Mutations in a nanobody designed against a phage tail assembly protein

A glutamate with a glycine on one side and a methionine on the other marks one edge of the site studied here, on a phage tail assembly protein from Pseudomonadota. The rest is mainly nonpolar helical surface and a proline-rich loop near the C-terminus. The binder is a 116-residue nanobody, numbered sequentially rather than by an antibody scheme. All structures and effects described here are computed, not measured.

Target sequence: MENTTNQADDAAGLTEEEAARVEYTDDAVAVTLLEPLTFKASKLDDERTIERLVLPKKIKGKHLQAMDKAAGEMGKTLALLATLARIPVAAAGELDARDIDVAMKAVTPFLPKLPATGRY

Starting nanobody: QVQLQESGGGLVQAGGSLRLSCAASGNLDIYLAVGWYRQAPGKEREFVAGIRLIILDYADSVKGRFTISRDNAKNTVYLQMNSLKPEDTAVYYCAALDYSNGDLYWGQGTQVTVSS

Modelled complex:
């Protein structure tokens, strides 16, 4: 049993191939991109290329608030990934769709969930 | 404030299928998570399926049989229920989670009865 396949059953949505691109540390989830991402941090900065997204396991209210002004499931997803990975939202918009999917599957265990039981 | 209205419940034989719909009067886009719960007589209301952004979640008891989806143009969430069993008999409730205040909003429920 490999550590990547036994990482807290909450990552069970990843295939073995996808899981091989995901690395969990104490504080973060690192996702190796299928398509490296090239962007400018600001209009005045040089282009940068990253080969990994590094996403914190501790997701704070400010990260969730980043989604408030975005529209739609994908828009909110890109806003969240951008703030977690500390990249511009425009840069998150250039991610390969398969990398977006893996990144979200990898961090979803650390997002709020609908409760297992509802009391009303 | 969103108002949720479920429909599509009814009586169906075991092995059959139903599709539940949850129409929202408000924009569901502003909620991080939307989903379905069910409550059988004498039991607590339990999670069935949910959408969190692009991520779908299912209770173990329904995986492979139920499919949640949403149609943002119609402001509607669906629950396709296949291979129904008598133990799926319950009132099914639609829910939306507002992260800004932590409130969970509920529909009024739709009855699903699965006969053998």
């Amino acid at each position: 049993m490999e550590n990547t396949t036994n990482q807290a059953d909450d990552a069970a949505g990843l295939t073995e191939e996808e899981a091989a691109r995901v690395e969990y540390t104490d504080d973060a989830v690192a996702v190796t991109l299928l398509e490296p991402l090239t962007f400018k941090a600001s209009k005045l900065d040089d282009e940068r290329t990253i080969e990994r997204l590094v996403l914190p396991k501790k997701i704070k209210g400010k990260h969730l608030q980043a989604m408030d002004k975005a529209a739609g499931e994908m828009g909110k997803t890109l806003a969240l990934l951008a703030t977690l990975a500390r990249i511009p939202v425009a840069a998150a918009g250039e991610l390969d769709a398969r990398d977006i999917d893996v990144a979200m599957k990898a961090v979803t265990p650390f997002l709020p969930k609908l409760p297992a039981t509802g009391r009303y | 404030q969103v108002q949720l209205q479920e429909s599509g419940g009814g009586l169906v034989q075991a092995g059959g299928s139903l599709r539940l719909s949850c129409a929202a009067s408000g924009n569901l886009d502003i909620y991080l998570a939307v989903g379905w719960y069910r409550q059988a007589p004498g039991k607590e209301r339990e999670f069935v399926a949910g959408i969190r952004l692009i991520i779908l979640d299912y209770a173990d008891s329904v995986k492979g049989r139920f499919t949640i989806s949403r149609d943002n143009a119609k402001n509607t969430v669906y629950l396709q229920m296949n291979s129904l069993k008598p133990e799926d008999t319950a009132v099914y409730y639609c829910a939306a989670l507002d992260y800004s205040n932590g409130d969970l909003y509920w529909g009024q429920g739709t009855q699903v009865t699965v006969s053998s």

At the start, that glutamate, target Glu73, forms a salt bridge with binder Arg70 and a hydrogen bond with binder Asn72, both in the framework. Binder residues 53 to 55 in CDR2 lie against the helices, while framework Tyr37, Arg45, Phe47 and Trp106 meet the target loop from Leu114 to Gly118. Each round mutates the best design so far and is compared with it.

Round 1, p.Arg52Lys/p.Ile54Leu, gives a large predicted loss. In the starting CDR2, Arg52 hydrogen bonds to the backbone of target Thr108, Leu111 and Pro112, and Ile54 rests against target Glu73, Thr77 and Met104. Lysine has fewer hydrogen bond donors and leucine branches at a different carbon, so either might fit less well, but the variant cannot be placed reliably on the target.

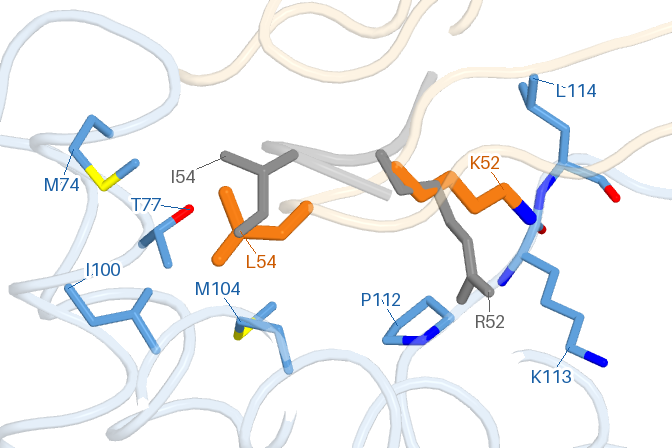
p.Arg52Lys/p.Ile54Leu laid onto the earlier pose near target Met104 and Pro112, with old side chains gray, new ones orange and target residues blue. Dashes in these pictures mark polar contacts in a single prediction; the text follows the consensus of the predictions, so the two can differ.

In round 2, p.Ala33Leu/p.Arg52Trp leaves predicted affinity about the same. Leu33 in CDR1 keeps alanine's contact with target Leu114 and adds Lys113. Trp52 gives up the arginine's hydrogen bonds and leans on target Leu111. Nonpolar contact may be making up for the lost bonds. The starting design is retained.

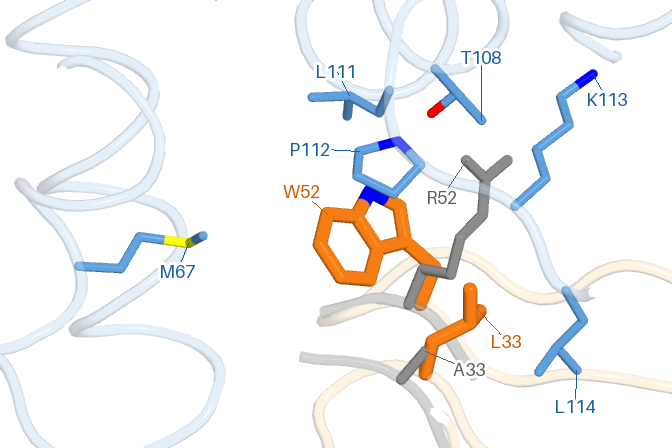
p.Ala33Leu/p.Arg52Trp with target Leu111, Lys113 and Leu114.

Round 3 introduces p.Asp29Glu/p.Gly50Arg/p.Leu53Gly/p.Leu104Val, which is expected to reduce affinity sharply. No dependable complex emerges. Glycine removes the side chain that touched target Met67 and Lys76, and arginine brings bulk and charge beside target Leu114. Binder Asp29, hydrogen bonded to the backbone of target Gly72, grows longer, while binder Leu104, against target Pro115, shrinks. The effects cannot be separated.

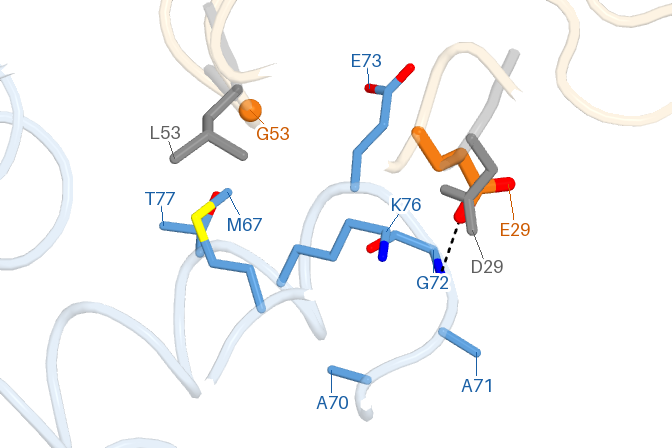
p.Asp29Glu and p.Leu53Gly near target Met67, Gly72 and Lys76.

For p.Leu53Glu/p.Tyr99Val in round 4, the result is a predicted loss. Leu53 had lain against target Met67, and Tyr99 in CDR3 against target Leu64. A carboxylate is a poor partner for methionine and valine has less reach than tyrosine, although the new binding mode is too uncertain to confirm either explanation.

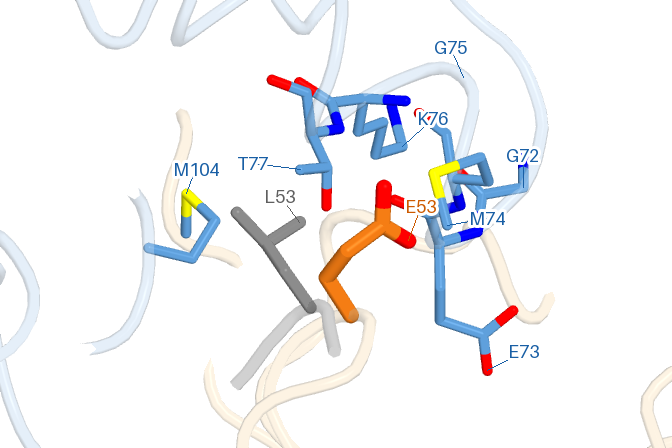
p.Leu53Glu laid onto the earlier pose near target Glu73, Lys76 and Met104.

Round 5, p.Asp29Val/p.Leu32Asp/p.Val34Trp/p.Leu104Ile, is also expected to reduce affinity, with no trustworthy pose. Valine removes a like charge near target Glu73, but also the carboxylate of binder Asp29 beside target Gly72. Elsewhere in CDR1, slight contacts with target Met67 and Leu114 are handed to a charged aspartate and a bulky tryptophan. Isoleucine reshapes the side chain that met target Pro115.

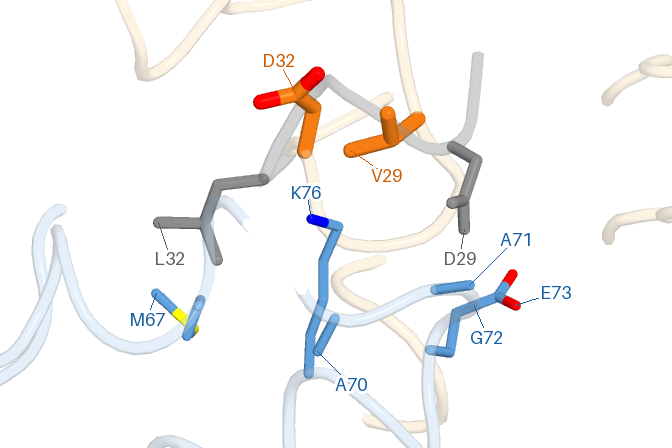
p.Asp29Val and p.Leu32Asp laid onto the earlier pose near target Met67, Gly72 and Glu73.

With p.Ala33Arg/p.Tyr99Ile, round 6 produces a large predicted loss. The complex is poorly defined. Arginine puts a long cation where alanine touched target Leu114, next to target Lys113, and isoleucine removes the ring that reached target Leu64. Either could be responsible.

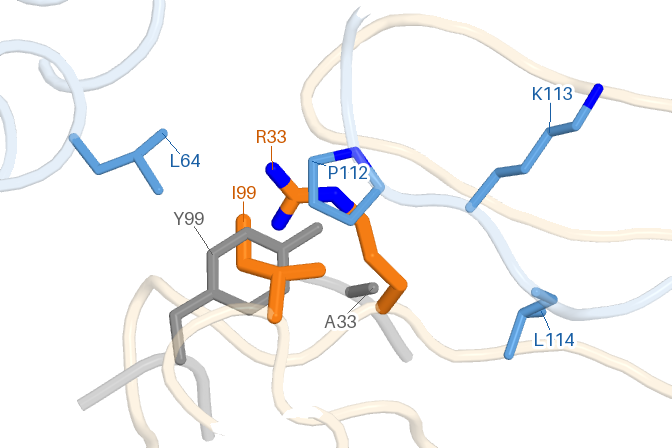
p.Ala33Arg/p.Tyr99Ile near target Leu64, Lys113 and Leu114.

In round 7, p.Asp29Met/p.Leu53Gln/p.Tyr99Arg/p.Leu104Phe is expected to reduce affinity greatly. More polar side chains replace those that met target Met67 and Leu64, methionine replaces the aspartate beside target Gly72, and a ring replaces the leucine at target Pro115. Without a credible pose, the cause remains open.

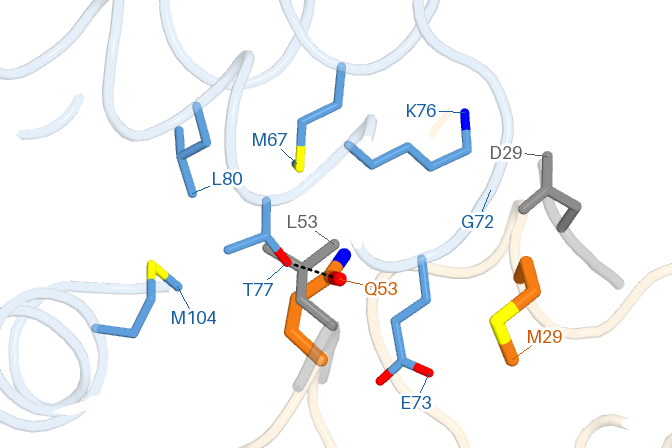
p.Asp29Met and p.Leu53Gln near target Met67, Gly72 and Lys76.

Round 8 brings p.Asp57Asn/p.Gly102Leu and a predicted gain. Neither original residue touches the target consistently. Leu102 in CDR3 now rests on target Pro112, while Asn57 in CDR2 sheds a negative charge and grazes target Ala11. Covering the nonpolar proline ring is a plausible source of the gain, though neither mutation is tested alone. Both are carried forward in the new best design so far.

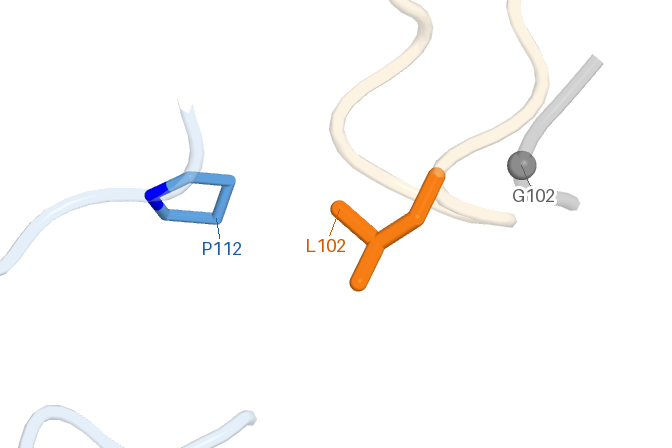
p.Gly102Leu beside target Pro112.

Round 9, p.Leu32Lys/p.Tyr99Arg, is expected to reduce affinity. In the best design so far, binder Leu32 touches target Pro112, and Tyr99 lies against target Leu64 and Met67 while hydrogen bonding to Asp68. In the variant the nanobody shifts. Lys32 takes over that patch and forms a salt bridge with target Asp68, but Arg99 finds no stable partner. Binder Asp29 loses its bond to target Gly72, and Ile54 leaves target Glu73 and Met74. The new salt bridge apparently does not repay these losses.

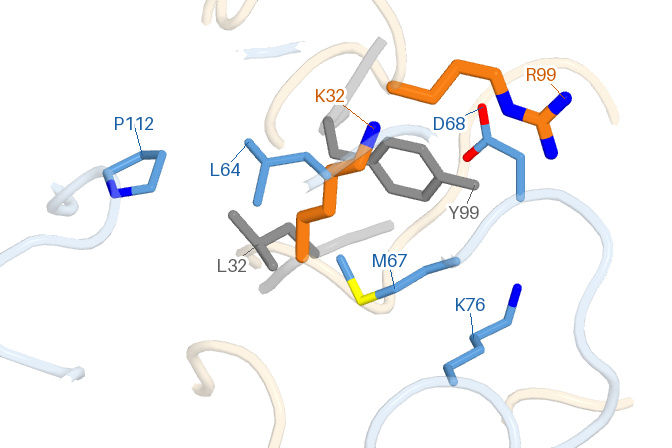
p.Leu32Lys/p.Tyr99Arg with target Leu64, Met67, Asp68 and Pro112.

In round 10, p.Leu53Gln/p.Asn57Gly/p.Leu97Ile/p.Leu102Phe leads to a large predicted loss. A polar amide replaces the leucine that now lies against target Met67 and Met104, both CDR3 leucines at target Pro112 change shape, and the asparagine near target Ala11 is removed. Disturbed nonpolar packing is a reasonable guess, but the variant has no reliable pose to show it.

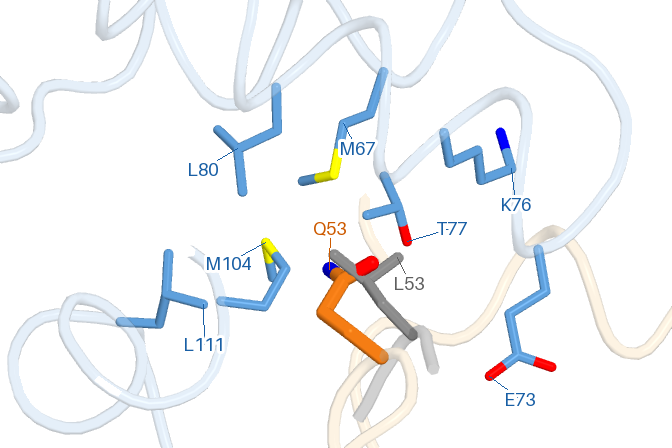
p.Leu53Gln near target Met67, Leu80 and Met104.

The round 11 variant, p.Val34Ala/p.Arg52Tyr/p.Ile54Val/p.Leu102Val, is expected to reduce affinity markedly. Tyr52 spreads over target Thr108 and Leu111 to Lys113 but keeps only the hydrogen bond to Pro112. The shorter Val54 no longer reaches target Met104, whereas Ala34 and Val102 keep their predecessors' partners. Binder Asp29 and Phe47 also lose their bonds to target Gly72 and Ala116, suggesting a looser fit across the site.

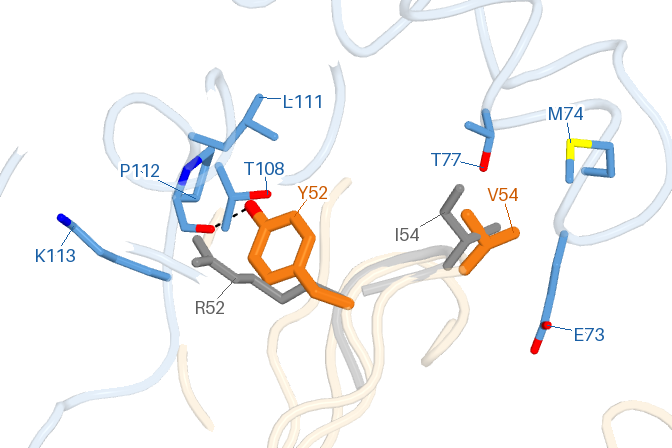
p.Arg52Tyr and p.Ile54Val with target Met74, Thr77, Thr108 and Pro112.

Round 12 combines p.Leu32Lys/p.Leu53Gln/p.Asn57Lys/p.Tyr99Leu, for a large predicted loss. The nanobody is displaced, with Lys32 leaving target Pro112 to pair with Glu73, and Gln53 leaving the target methionines for Lys105. Leu99 touches target Met67 and Pro112 but cannot hydrogen bond to Asp68, and Lys57 has no lasting contact. Binder Asp29 and Arg45 lose their bonds to target Gly72 and Gly118. Again a new salt bridge accompanies a poorer predicted interface.

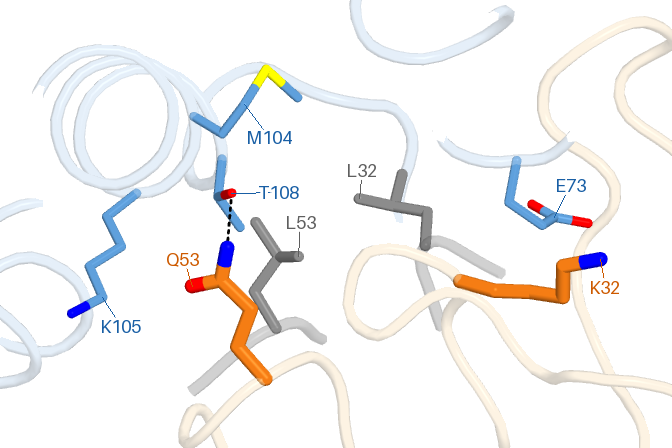
p.Leu32Lys and p.Leu53Gln near target Glu73 and Lys105, with the old binder laid onto the new pose.

Round 13 makes the single mutation p.Leu53Pro, which is expected to reduce affinity severely. No convincing complex remains. Proline lacks the reach of leucine toward target Met67 and Met104, and it also constrains the CDR2 backbone. Together with the glycine, glutamate and glutamine variants, this suggests that the position needs a sizeable nonpolar side chain.

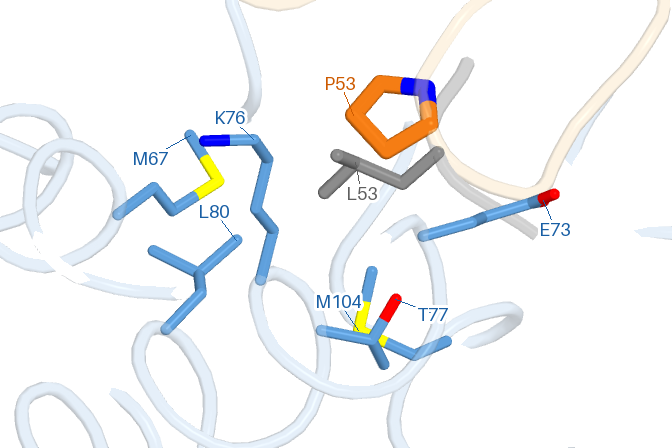
p.Leu53Pro near target Met67, Leu80 and Met104.

In round 14, p.Asp29Ile/p.Arg52Met gives a predicted loss. Ile29 drops the hydrogen bond to target Gly72 and finds no replacement. Met52 touches target Thr108 and Leu111 without the arginine's hydrogen bonds, and binder Leu53 and Asn72 lose their hold on target Met104 and Glu73. Since round 2 tolerated the removal of Arg52, the change at Asp29 is the likelier cause, though this is not isolated.

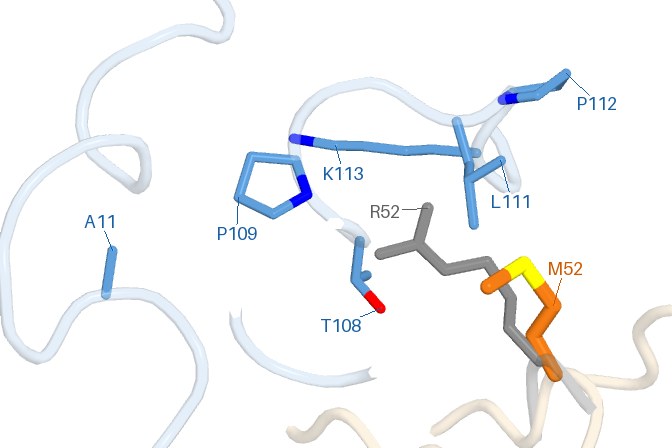
p.Arg52Met with target Thr108, Leu111 and Pro112.

Round 15, p.Leu53Glu/p.Tyr99Leu, is expected to reduce affinity strongly. The placement of the variant is uncertain. Glutamate would put a charge against target Met67 and Met104, near the acidic Glu73, and leucine lacks the tyrosine hydroxyl suited to target Asp68.

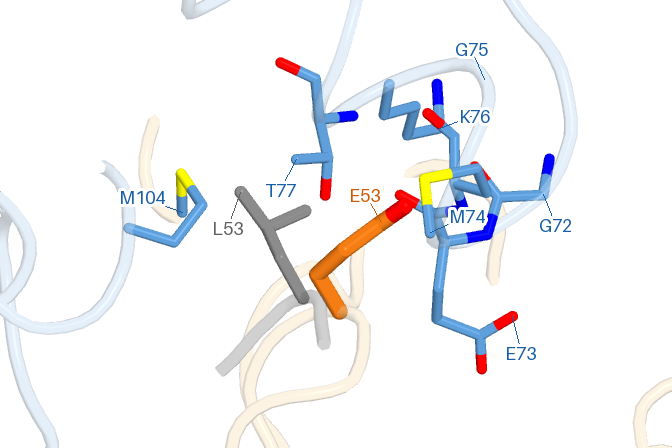
p.Leu53Glu laid onto the earlier pose near target Glu73, Met74 and Met104.

In round 16, p.Tyr31Phe is expected to enhance affinity, and it is carried forward. This CDR1 position has no persistent target contact with or without its hydroxyl. Elsewhere, binder Asp29, Ile55 and Asn57 gain contacts with target Lys76, Ala12 and Ala8, respectively, while binder Arg45, Phe47 and Arg52 lose interactions with the C-terminal loop. The effect may be indirect, as the contacts do not clearly explain it.

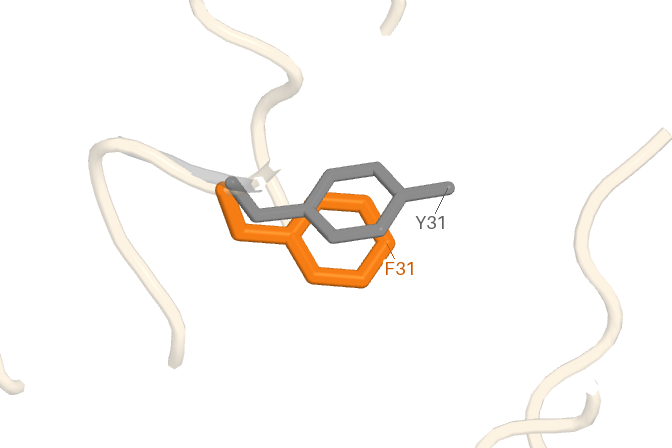
p.Tyr31Phe, with no target residue close enough to be drawn.

With p.Asp29Glu/p.Gly35Tyr/p.Ser100Arg/p.Leu102Gln, round 17 shows a large predicted loss. Glu29 trades the bond to target Gly72 for a salt bridge with Lys76, Tyr35 reaches target Asp9 and Leu114, and Arg100, like serine, only brushes target Asp68. Gln102 retains little contact with target Pro112, and binder Leu32, Ala33 and Tyr37 lose their packing against the same loop. The added polar interactions seem a poor exchange for that nonpolar contact.

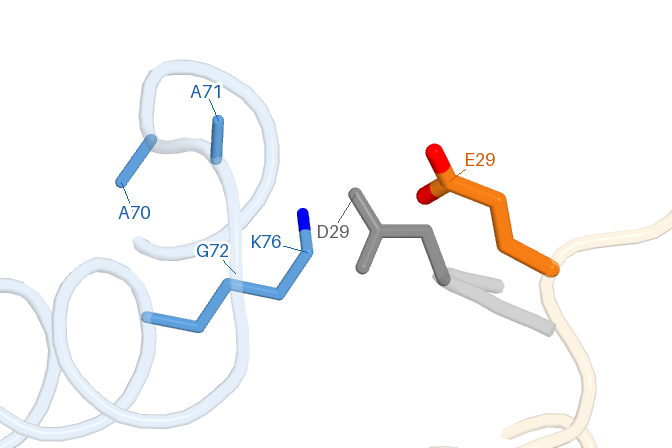
p.Asp29Glu with target Ala71, Gly72 and Lys76.

Round 18, p.Asp29Pro/p.Leu32Arg, is expected to reduce affinity substantially. Pro29 loses both target Gly72 and Lys76. Arg32 leaves target Pro112 for a salt bridge with Asp68, which brings it near the like charge of target Lys76. Binder Tyr99 loses its own bond to Asp68 and turns to target Pro112, so the arginine may be competing with it.

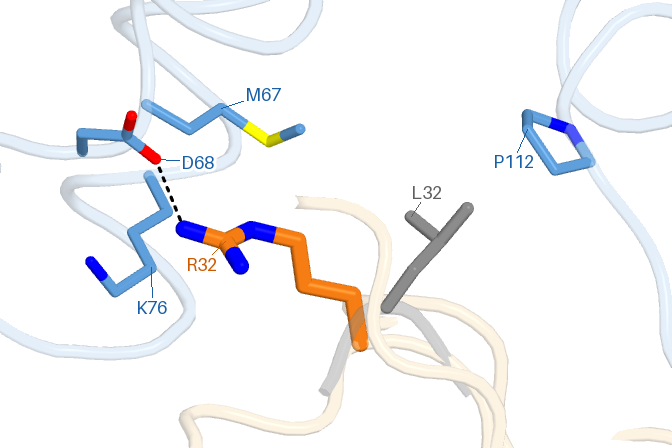
p.Leu32Arg with target Asp68, Lys76 and Pro112.

In round 19, p.Arg52Val/p.Ile55Val/p.Leu56Lys/p.Leu104Val yields a predicted gain and is carried forward. Val52 keeps contact with target Thr108 without any of the arginine's hydrogen bonds. Val55 leaves target Ala12 but stays against Met104 and Lys105, and Lys56 has no regular partner. In CDR3, Val104 adds target Leu114 to its contact with Pro115, and Leu97 also reaches Leu114. Smaller side chains may let the target loop settle closer, but no single mutation can be credited.

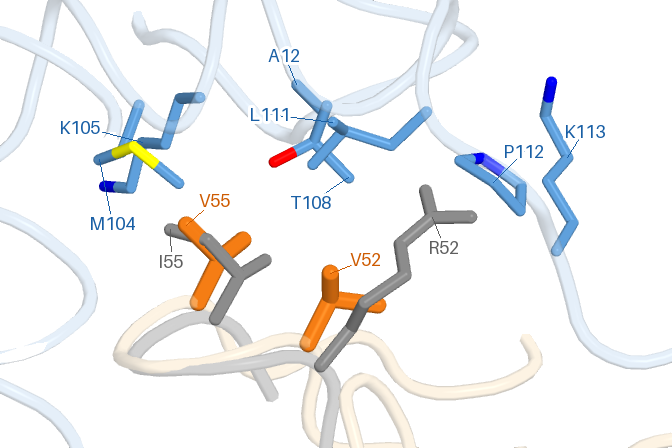
p.Arg52Val and p.Ile55Val with target Met104, Lys105 and Thr108.

The best design overall is that of round 19, carrying p.Tyr31Phe/p.Arg52Val/p.Ile55Val/p.Leu56Lys/p.Asp57Asn/p.Gly102Leu/p.Leu104Val. It shows a large predicted gain over the start, and its interface is modelled with confidence.

Final nanobody: QVQLQESGGGLVQAGGSLRLSCAASGNLDIFLAVGWYRQAPGKEREFVAGIVLIVKNYADSVKGRFTISRDNAKNTVYLQMNSLKPEDTAVYYCAALDYSNLDVYWGQGTQVTVSS

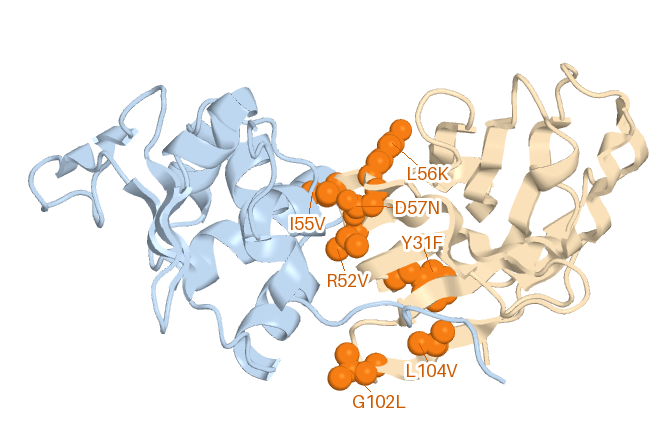
The final complex, with the target pale blue, the binder pale orange and side chains that differ from the start as orange spheres.

The predictions favor nonpolar coverage of two target surfaces. On the helices, binder Leu53 meets target Met67 and Met104, Ile54 meets Met74, Thr77 and Met104, and valine suffices at binder positions 52 and 55. On the loop from target Pro112 to Pro115, they favor leucines at binder positions 32, 97 and 102, with the smaller Ala33 and Val104 and framework Tyr37. Away from direct contact, phenylalanine is preferred to tyrosine at position 31.

The favored polar contacts are specific. Binder Asp29 bonds to the backbone of target Gly72, binder Arg70 and Asn72 hold target Glu73, and Tyr99 combines a ring against target Leu64 and Met67 with hydrogen bonds to Asp68 and Lys76. The hydrogen bonds of binder Arg52 appear dispensable. The predictions disfavor proline, glycine or polar residues at position 53, charge at position 32, replacement of Asp29 or Tyr99, and salt bridges gained at the expense of existing packing. Among these, only proline at position 53 is tested alone, so the others are inferences from combined mutations.